# Tuning a minibinder against a Bacteroidia prolyl isomerase

The target was a peptidyl-prolyl cis-trans isomerase from Bacteroidia, a type of enzyme that speeds rotation about the peptide bond preceding proline. The site spanned strands, loops and helical segments, mixing hydrophobic patches with polar and acidic side chains.

Target sequence: MKITKDSYVTCEYELYTGSGKEEIVEKATPEAPLALIVGAGFLLEAFEKQLMGLEAGDKFDFTLTPEEAYGEVSDAYVLELEKELFKNDKGEFHSDVVYEGNAVPMLDNQGNQLVGIVEKVGDDTVTMNFNHPLAGQTLHFVGSVLEARPATEEDRQRLTAQFSGHAGGCCGDDHDHEGGCSCCSGCH

The binder had 64 residues and met this surface with two helices and an extended tail.

Starting sequence: RRRLLRRWYRALGRAMRAPGVVSPSDVRRLEGQRMALAPRAERAIRRLVEERRAGSLRLVPPEQ

The predicted pose of the binder on its target:
């Protein structure tokens, strides 16, 4: 069955930077494949377009420009953050996590998950780079389609839950889980 | 660059676990979905910068 919008697709691939196969930077295998629903908004749109019309067993070999992928490197995403953000209640700086070259998990006030790479730990600030590690890179994907079929509601629910960051709540409100008025218990 | 990308994905997975408990098997499932995770983080930083909310950033607490 040919891949179209709303297809459930699994694939394996190797990802290289540049148009050649000089350095593999990411891999999805048949045992831990990439799974997607075409048009669901989880993946790079340009990647999904390359899968359109393929079938299970088909191979693919294509490149994406930075614009089609993770964009160009932007200085706007290199932030000077106050060192106070990284101190405990005793004023002790989390040097075990916040050090040059480390990837630091962070949250914003809306619960969005972010990762910064520490570029410098200064006297009063930490220089954090929030660009994707592959920003500015041409991406070369080589792989094959493992499965292609119409997506089910179960597929949609499973994939959505995988990336929601919600642990057990359909509305994302932990405090009302026992109260019974959350979206799970309130949806009589 | 591969090592940096692996660290990046591992850190993102820890940020996703911050509001709740995610088992080691859940982490392994996310490893296969790495490319699906990246656009969300990219959109989040873009919005945060556009909305001038960098001061709202908080460290995800170290594992306990």
């Amino acid at each position: 069955m040919k891949i179209t919008k709303d297809s459930y697709v699994t694939c394996e691939y190797e990802l290289y930077t540049g148009s050649g196969k000089e350095e593999i930077v990411e891999k999805a295998t048949p045992e831990a494949p990439l799974a997607l629903i075409v048009g669901a908004g989880f993946l790079l749109e340009a990647f999904e377009k390359q899968l359109m019309g393929l079938e299970a067993g088909d191979k693919f070999d294509f490149t994406l420009t930075p614009e089609e992928a993770y964009g160009e490197v932007s200085d706007a995403y290199v932030l000077e953050l106050e060192k106070e953000l990284f101190k405990n209640d005793k004023g002790e700086f989390h040097s075990d996590v916040v050090y040059e070259g480390n990837a630091v998990p962070m949250l914003d006030n809306q619960g969005n998950q972010l990762v910064g790479i520490v570029e410098k730990v200064g006297d009063d600030t930490v220089t954090m780079n929030f660009n994707h590690p592959l920003a500015g890179q041409t991406l070369h994907f080589v792989g094959s389609v493992l499965e292609a079929r119409p997506a089910t509601e179960e597929d949609r629910q499973r994939l959505t839950a995988q990336f929601s960051g919600h642990a057990g709540g359909c509305c994302g409100d932990d405090h009302d889980h026992e109260g019974g008025c959350s979206c799970c218990s309130g949806c009589h | 660059r591969r090592r940096l990308l692996r660290r990046w994905y591992r850190a993102l997975g820890r940020a996703m676990r911050a509001p709740g408990v995610v088992s080691p098997s859940d982490v392994r499932r996310l490893e296969g979905q790495r490319m699906a995770l990246a656009p969300r983080a990219e959109r989040a930083i873009r919005r945060l910068v556009e909305e001038r909310r960098a001061g709202s950033l908080r460290l995800v607490p170290p594992e306990q």

All structures and binding outcomes here were predicted by computer, not measured. Each variant was made from the running best, initially the starting design, and compared with it.

## Helix faces and the amino terminus

Val49Tyr, in the binder's second helix, made the modelled interaction much weaker. Valine had rested against the target's Tyr77, whereas the variant could not be placed reliably on the target. The ring may have been too large for a space that suited valine.

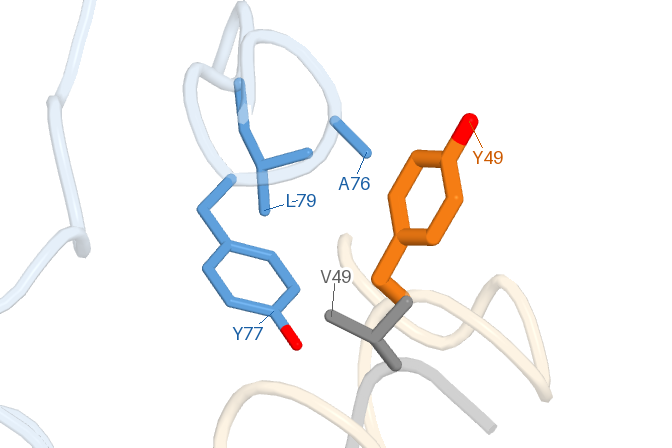
Val49Tyr, with the old side chain in gray, the new one in orange, and target residues Ala76, Tyr77 and Leu79 in blue. Dashes in these pictures mark polar contacts in a single prediction; the discussion ignores those that don't recur across predictions.

Arg1Tyr, at the amino terminus, had a strongly negative predicted effect. Arginine had lain against the target's Leu134 and Gln137, and with tyrosine the binding arrangement became uncertain. A flexible, positive side chain probably suited this edge, which included the target's acidic Glu23.

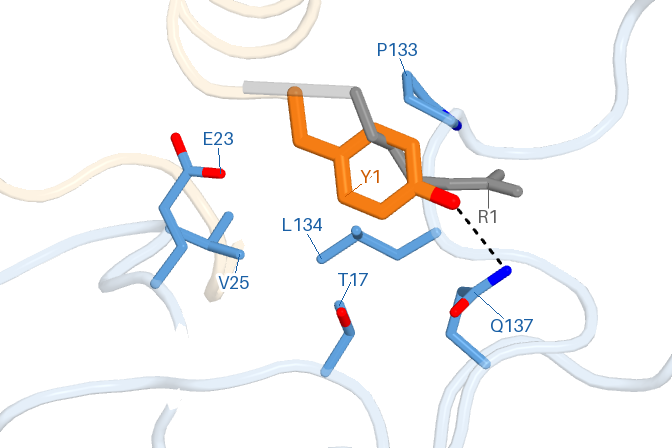
Arg1Tyr with target residues Glu23, Leu134 and Gln137.

With Leu5Tyr, in the first helix, predicted binding weakened sharply. Leucine had fitted against a hydrophobic patch formed by the target's Val25, Pro133 and Leu134. No dependable structure emerged for the variant, but tyrosine's rigid ring and polar hydroxyl plausibly matched that patch poorly.

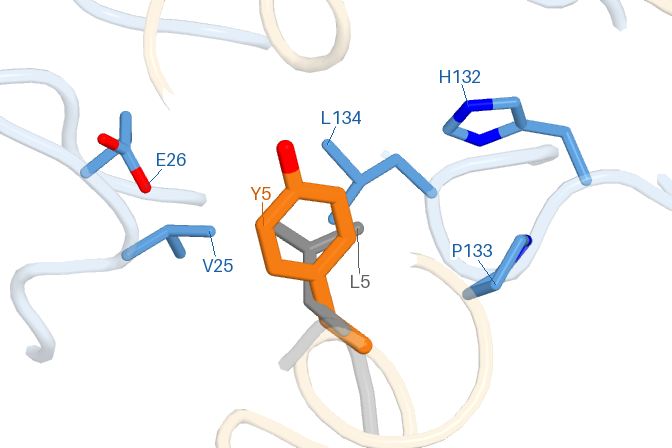
Leu5Tyr beside target residues Val25, Pro133 and Leu134.

## The tail and the hydrophobic pocket

Val60Thr, in the tail, also left the modelled interaction far weaker. Valine had touched the target's Pro105, Met106 and Leu107 while forming a backbone-to-backbone hydrogen bond with that proline. The variant's placement was unreliable. Because threonine has nearly valine's shape, the likely cost was putting a hydroxyl against a nonpolar surface.

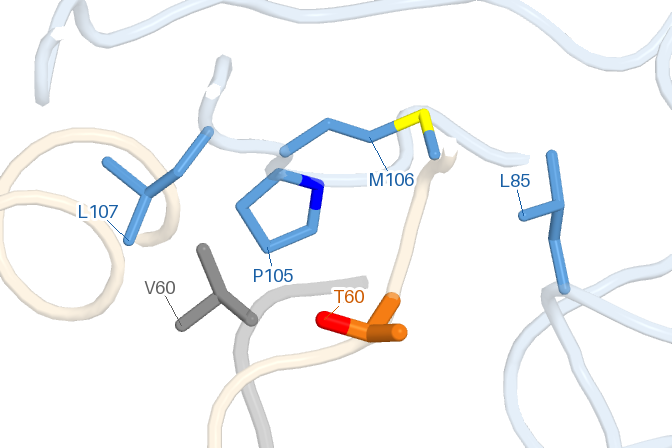
Val60Thr laid onto the earlier design's pose, with target residues Pro105, Met106 and Leu107.

The predicted effect of Met35Trp, in the second helix, was large and negative. Methionine had reached into a pocket lined by the target's Leu34, Phe47 and Phe141, while tryptophan gave no trustworthy complex. Both are hydrophobic, so the pocket may have needed a slender side chain able to bend.

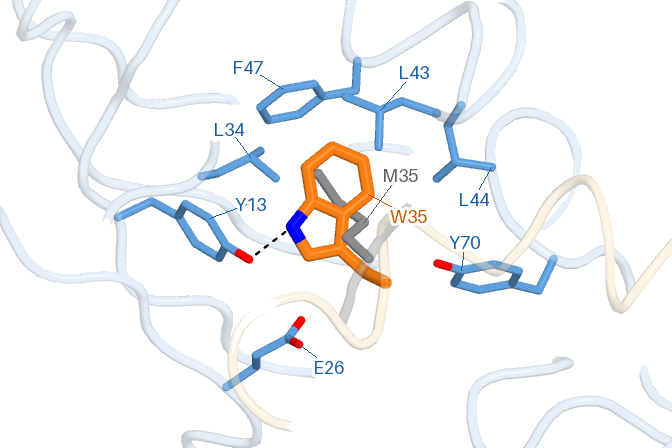
Met35Trp among target residues Leu34, Leu43, Leu44 and Phe47.

Arg53Asn, in the loop leading into the tail, greatly weakened the modelled interaction. On the target, arginine had formed a salt bridge with Asp108, hydrogen-bonded to Asn109 and leaned on Gln110. The variant's contacts were uncertain, but short, neutral asparagine could not have replaced the salt bridge. The starting design remained the running best.

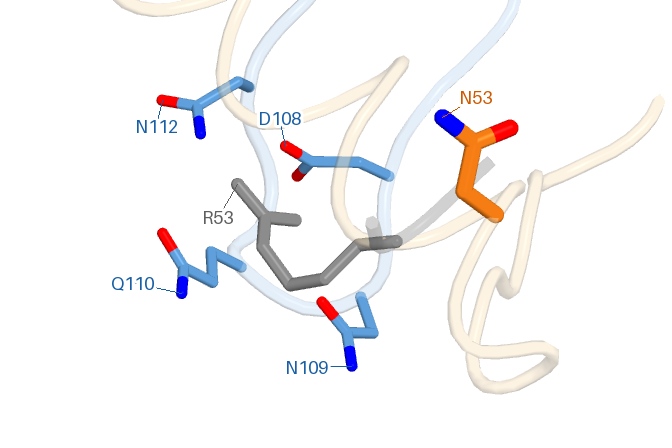
Arg53Asn laid onto the earlier design's pose, with target residues Asp108, Asn109 and Gln110.

## The end of the first helix and the tail's outer edge

Pro19Ala made the modelled interaction stronger and was carried forward. Proline, near the end of the first helix, had made no lasting contact, whereas alanine settled against the target's Gln113. Elsewhere, binder Glu42 gained a hydrogen bond to target Tyr77 and binder Pro62 reached target Val97, while binder Ala44 left target Asn112. Alanine restores the backbone amide hydrogen that proline lacks, so a more regular helix may have helped alongside the new contacts.

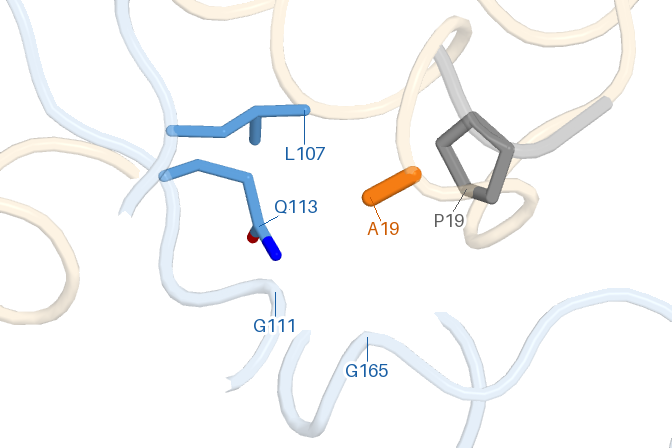
Pro19Ala with target residues Leu107, Gly111, Gln113 and Gly165.

Leu59Arg, in the tail, had a strongly negative predicted effect and was dropped. Arginine kept leucine's contacts with the target's Phe86 and His94 and even hydrogen-bonded to the histidine. Other contacts came and went, and the losses included the salt bridge from binder Arg53 to target Asp108. That loss, or the cost of pulling a charge out of water onto an aromatic patch, may have outweighed the added bond.

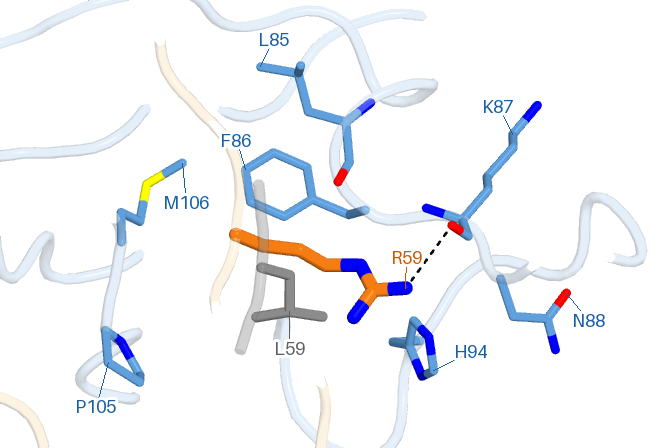
Leu59Arg beside target residues Leu85, Phe86 and His94.

## Along the first helix

Tyr9Leu left predicted binding about the same and was not kept. Tyrosine had hydrogen-bonded to the target's Glu26, while leucine found no consistent partner. Either that bond contributed little or gains elsewhere offset it, such as a hydrogen bond from binder Arg1 to the backbone of target Pro133.

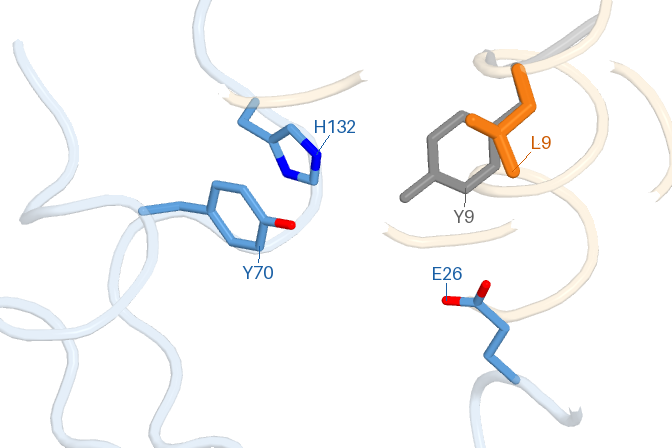
Tyr9Leu with target residues Glu26, Tyr70 and His132.

Arg2Glu had a positive predicted effect and joined Pro19Ala in the running best. Both side chains lay against the target's Val25. Farther along, binder Tyr9 gained a hydrogen bond to target His132, while binder Arg1 and Arg7 lost their contacts with target Val25 and Asn102, respectively. Glutamate often suits the start of a helix, but the local contacts did not explain the gain.

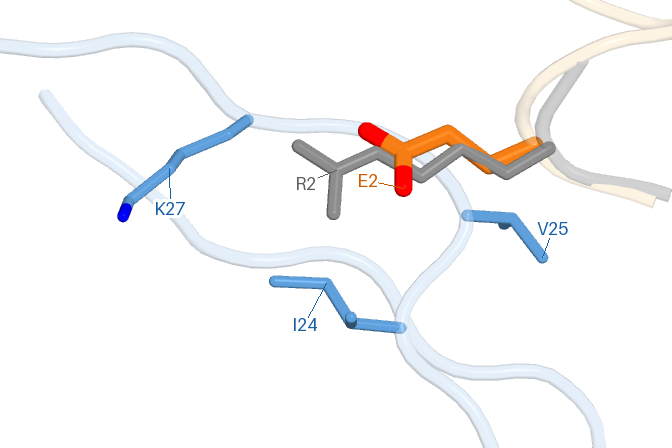
Arg2Glu beside target residues Ile24, Val25 and Lys27.

After Ala11Glu, the modelled interaction was far weaker, and the change was discarded. Alanine's methyl group had nestled among the target's Ala103, Pro105 and Val115. With glutamate the binder had no well-defined position, probably because this snug, nonpolar spot offered neither room nor a partner for the charge.

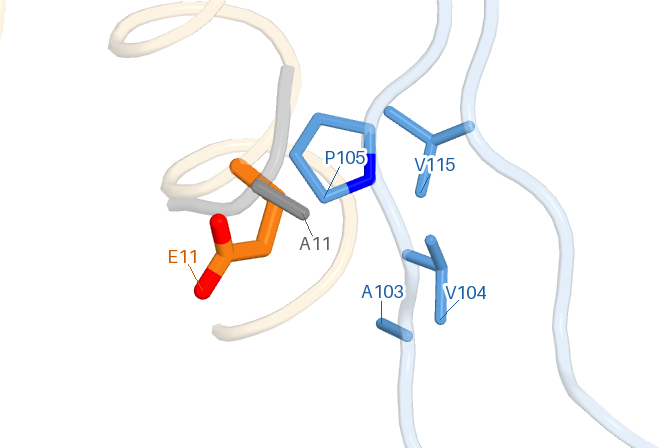
Ala11Glu among target residues Ala103, Pro105 and Val115.

## The middle of the second helix

The predicted effect of Arg40Met was roughly neutral, so arginine stayed. It had hydrogen-bonded to the target's Gln113 and to the backbone of target Phe163, whereas methionine only grazed that glutamine. New contacts, from binder Ala38 to target His132 and binder Ser56 to target Asn109, may have compensated. Surface hydrogen bonds can also be worth little, since water competes for them.

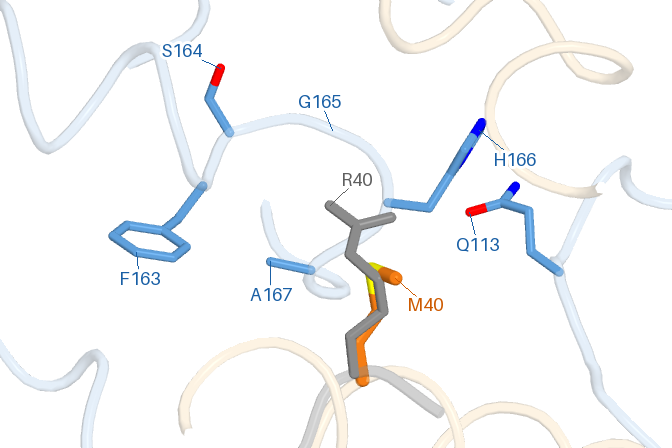
Arg40Met with target residues Gln113, Phe163 and Gly165.

Pro39Val strengthened the modelled interaction and entered the running best. By this stage the proline had no persistent target contact, while valine pressed against the target's Leu43 and Leu44. Nearby, binder Ala38 met target His132, binder Glu42 added packing against target Tyr77, and binder Arg43 hydrogen-bonded to the backbone of target Gly41, although binder Leu4 and Gln33 lost contacts. Both hydrophobic packing and removal of a mid-helix proline could have contributed, and this variant could not separate them.

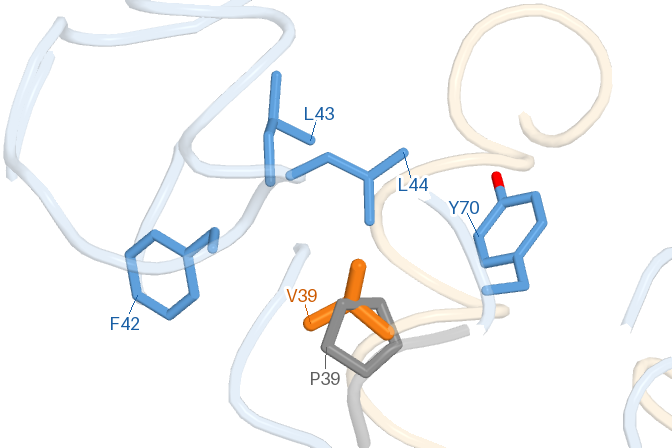
Pro39Val with target residues Phe42, Leu43, Leu44 and Tyr70.

## The flanks of the interface

Leu59Phe made no appreciable difference to predicted binding and was not adopted. In the running best, leucine touched only the target's His94, while phenylalanine also reached target Phe86, Val97, Val98 and Val104. Broader contact thus brought no evident benefit. Taken with Leu59Arg, this suggested that the position tolerated extra nonpolar bulk much better than a positive charge.

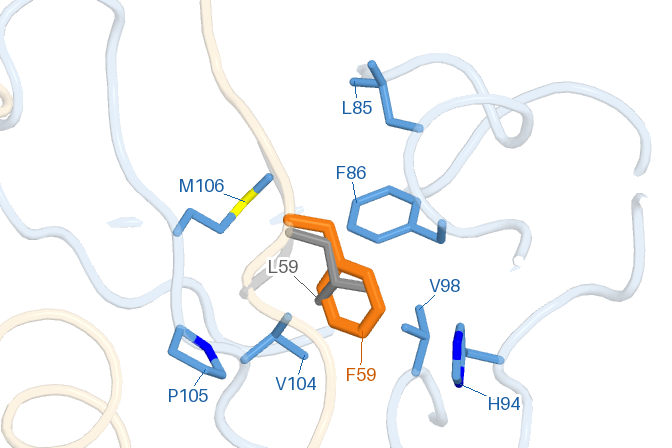
Leu59Phe among target residues Phe86, His94, Val98 and Val104.

Glu2Arg, which restored the original residue, left the modelled interaction essentially unchanged, and glutamate was retained. Contact with the target's Val25 persisted, while binder Leu4 regained target Ile117 and binder Gln33 engaged target Leu34 and Ala35. The earlier advantage of glutamate may therefore have depended on the surrounding design, which now included Pro39Val, or partly reflected variation between predictions.

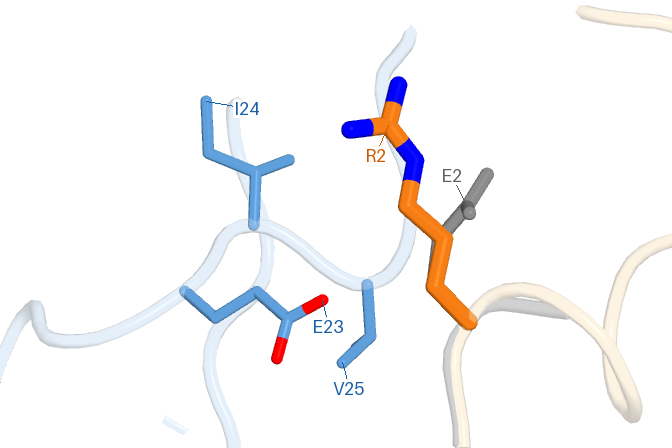
Glu2Arg beside target residues Glu23, Ile24 and Val25.

## The interface as a whole

The best design overall combined Arg2Glu, Pro19Ala and Pro39Val, and its modelled interaction was much stronger than that of the starting design.

Final sequence: RERLLRRWYRALGRAMRAAGVVSPSDVRRLEGQRMALAVRAERAIRRLVEERRAGSLRLVPPEQ

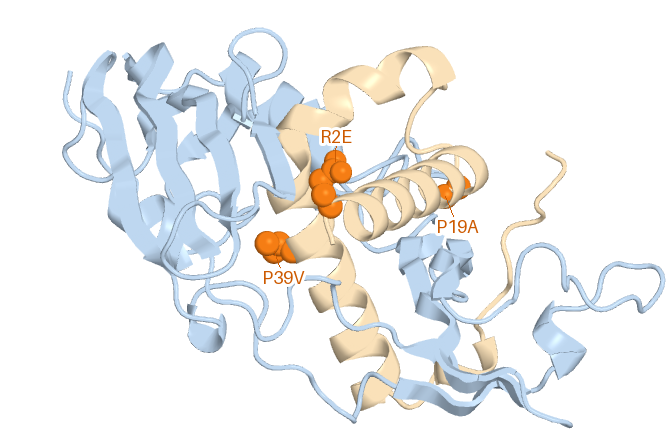
The final complex, with the target in pale blue, the binder in pale orange, and the side chains changed by Arg2Glu, Pro19Ala and Pro39Val as orange spheres.

The predictions favored closely fitted nonpolar side chains on the binder: leucine at 5 for the target's Val25, Pro133 and Leu134, small alanine at 11, flexible methionine at 35 for the pocket around target Phe47, and valine at 60 along the target's Pro105 to Leu107 strand. They also favored arginine at binder positions 1 and 53, which in the final model formed salt bridges with target Glu23 and Asp108, respectively. Within the binder's helices, alanine at 19 and valine at 39 were preferred to proline.

Binder positions 9 and 40 tolerated the loss of their hydrogen bonds, 59 accepted leucine or phenylalanine, and 2 showed no consistent charge preference. The predictions argued against aromatic bulk at 5, 35 and 49, against glutamate at 11, arginine at 59 or a hydroxyl at 60, and against giving up the positive side chains at 1 and 53.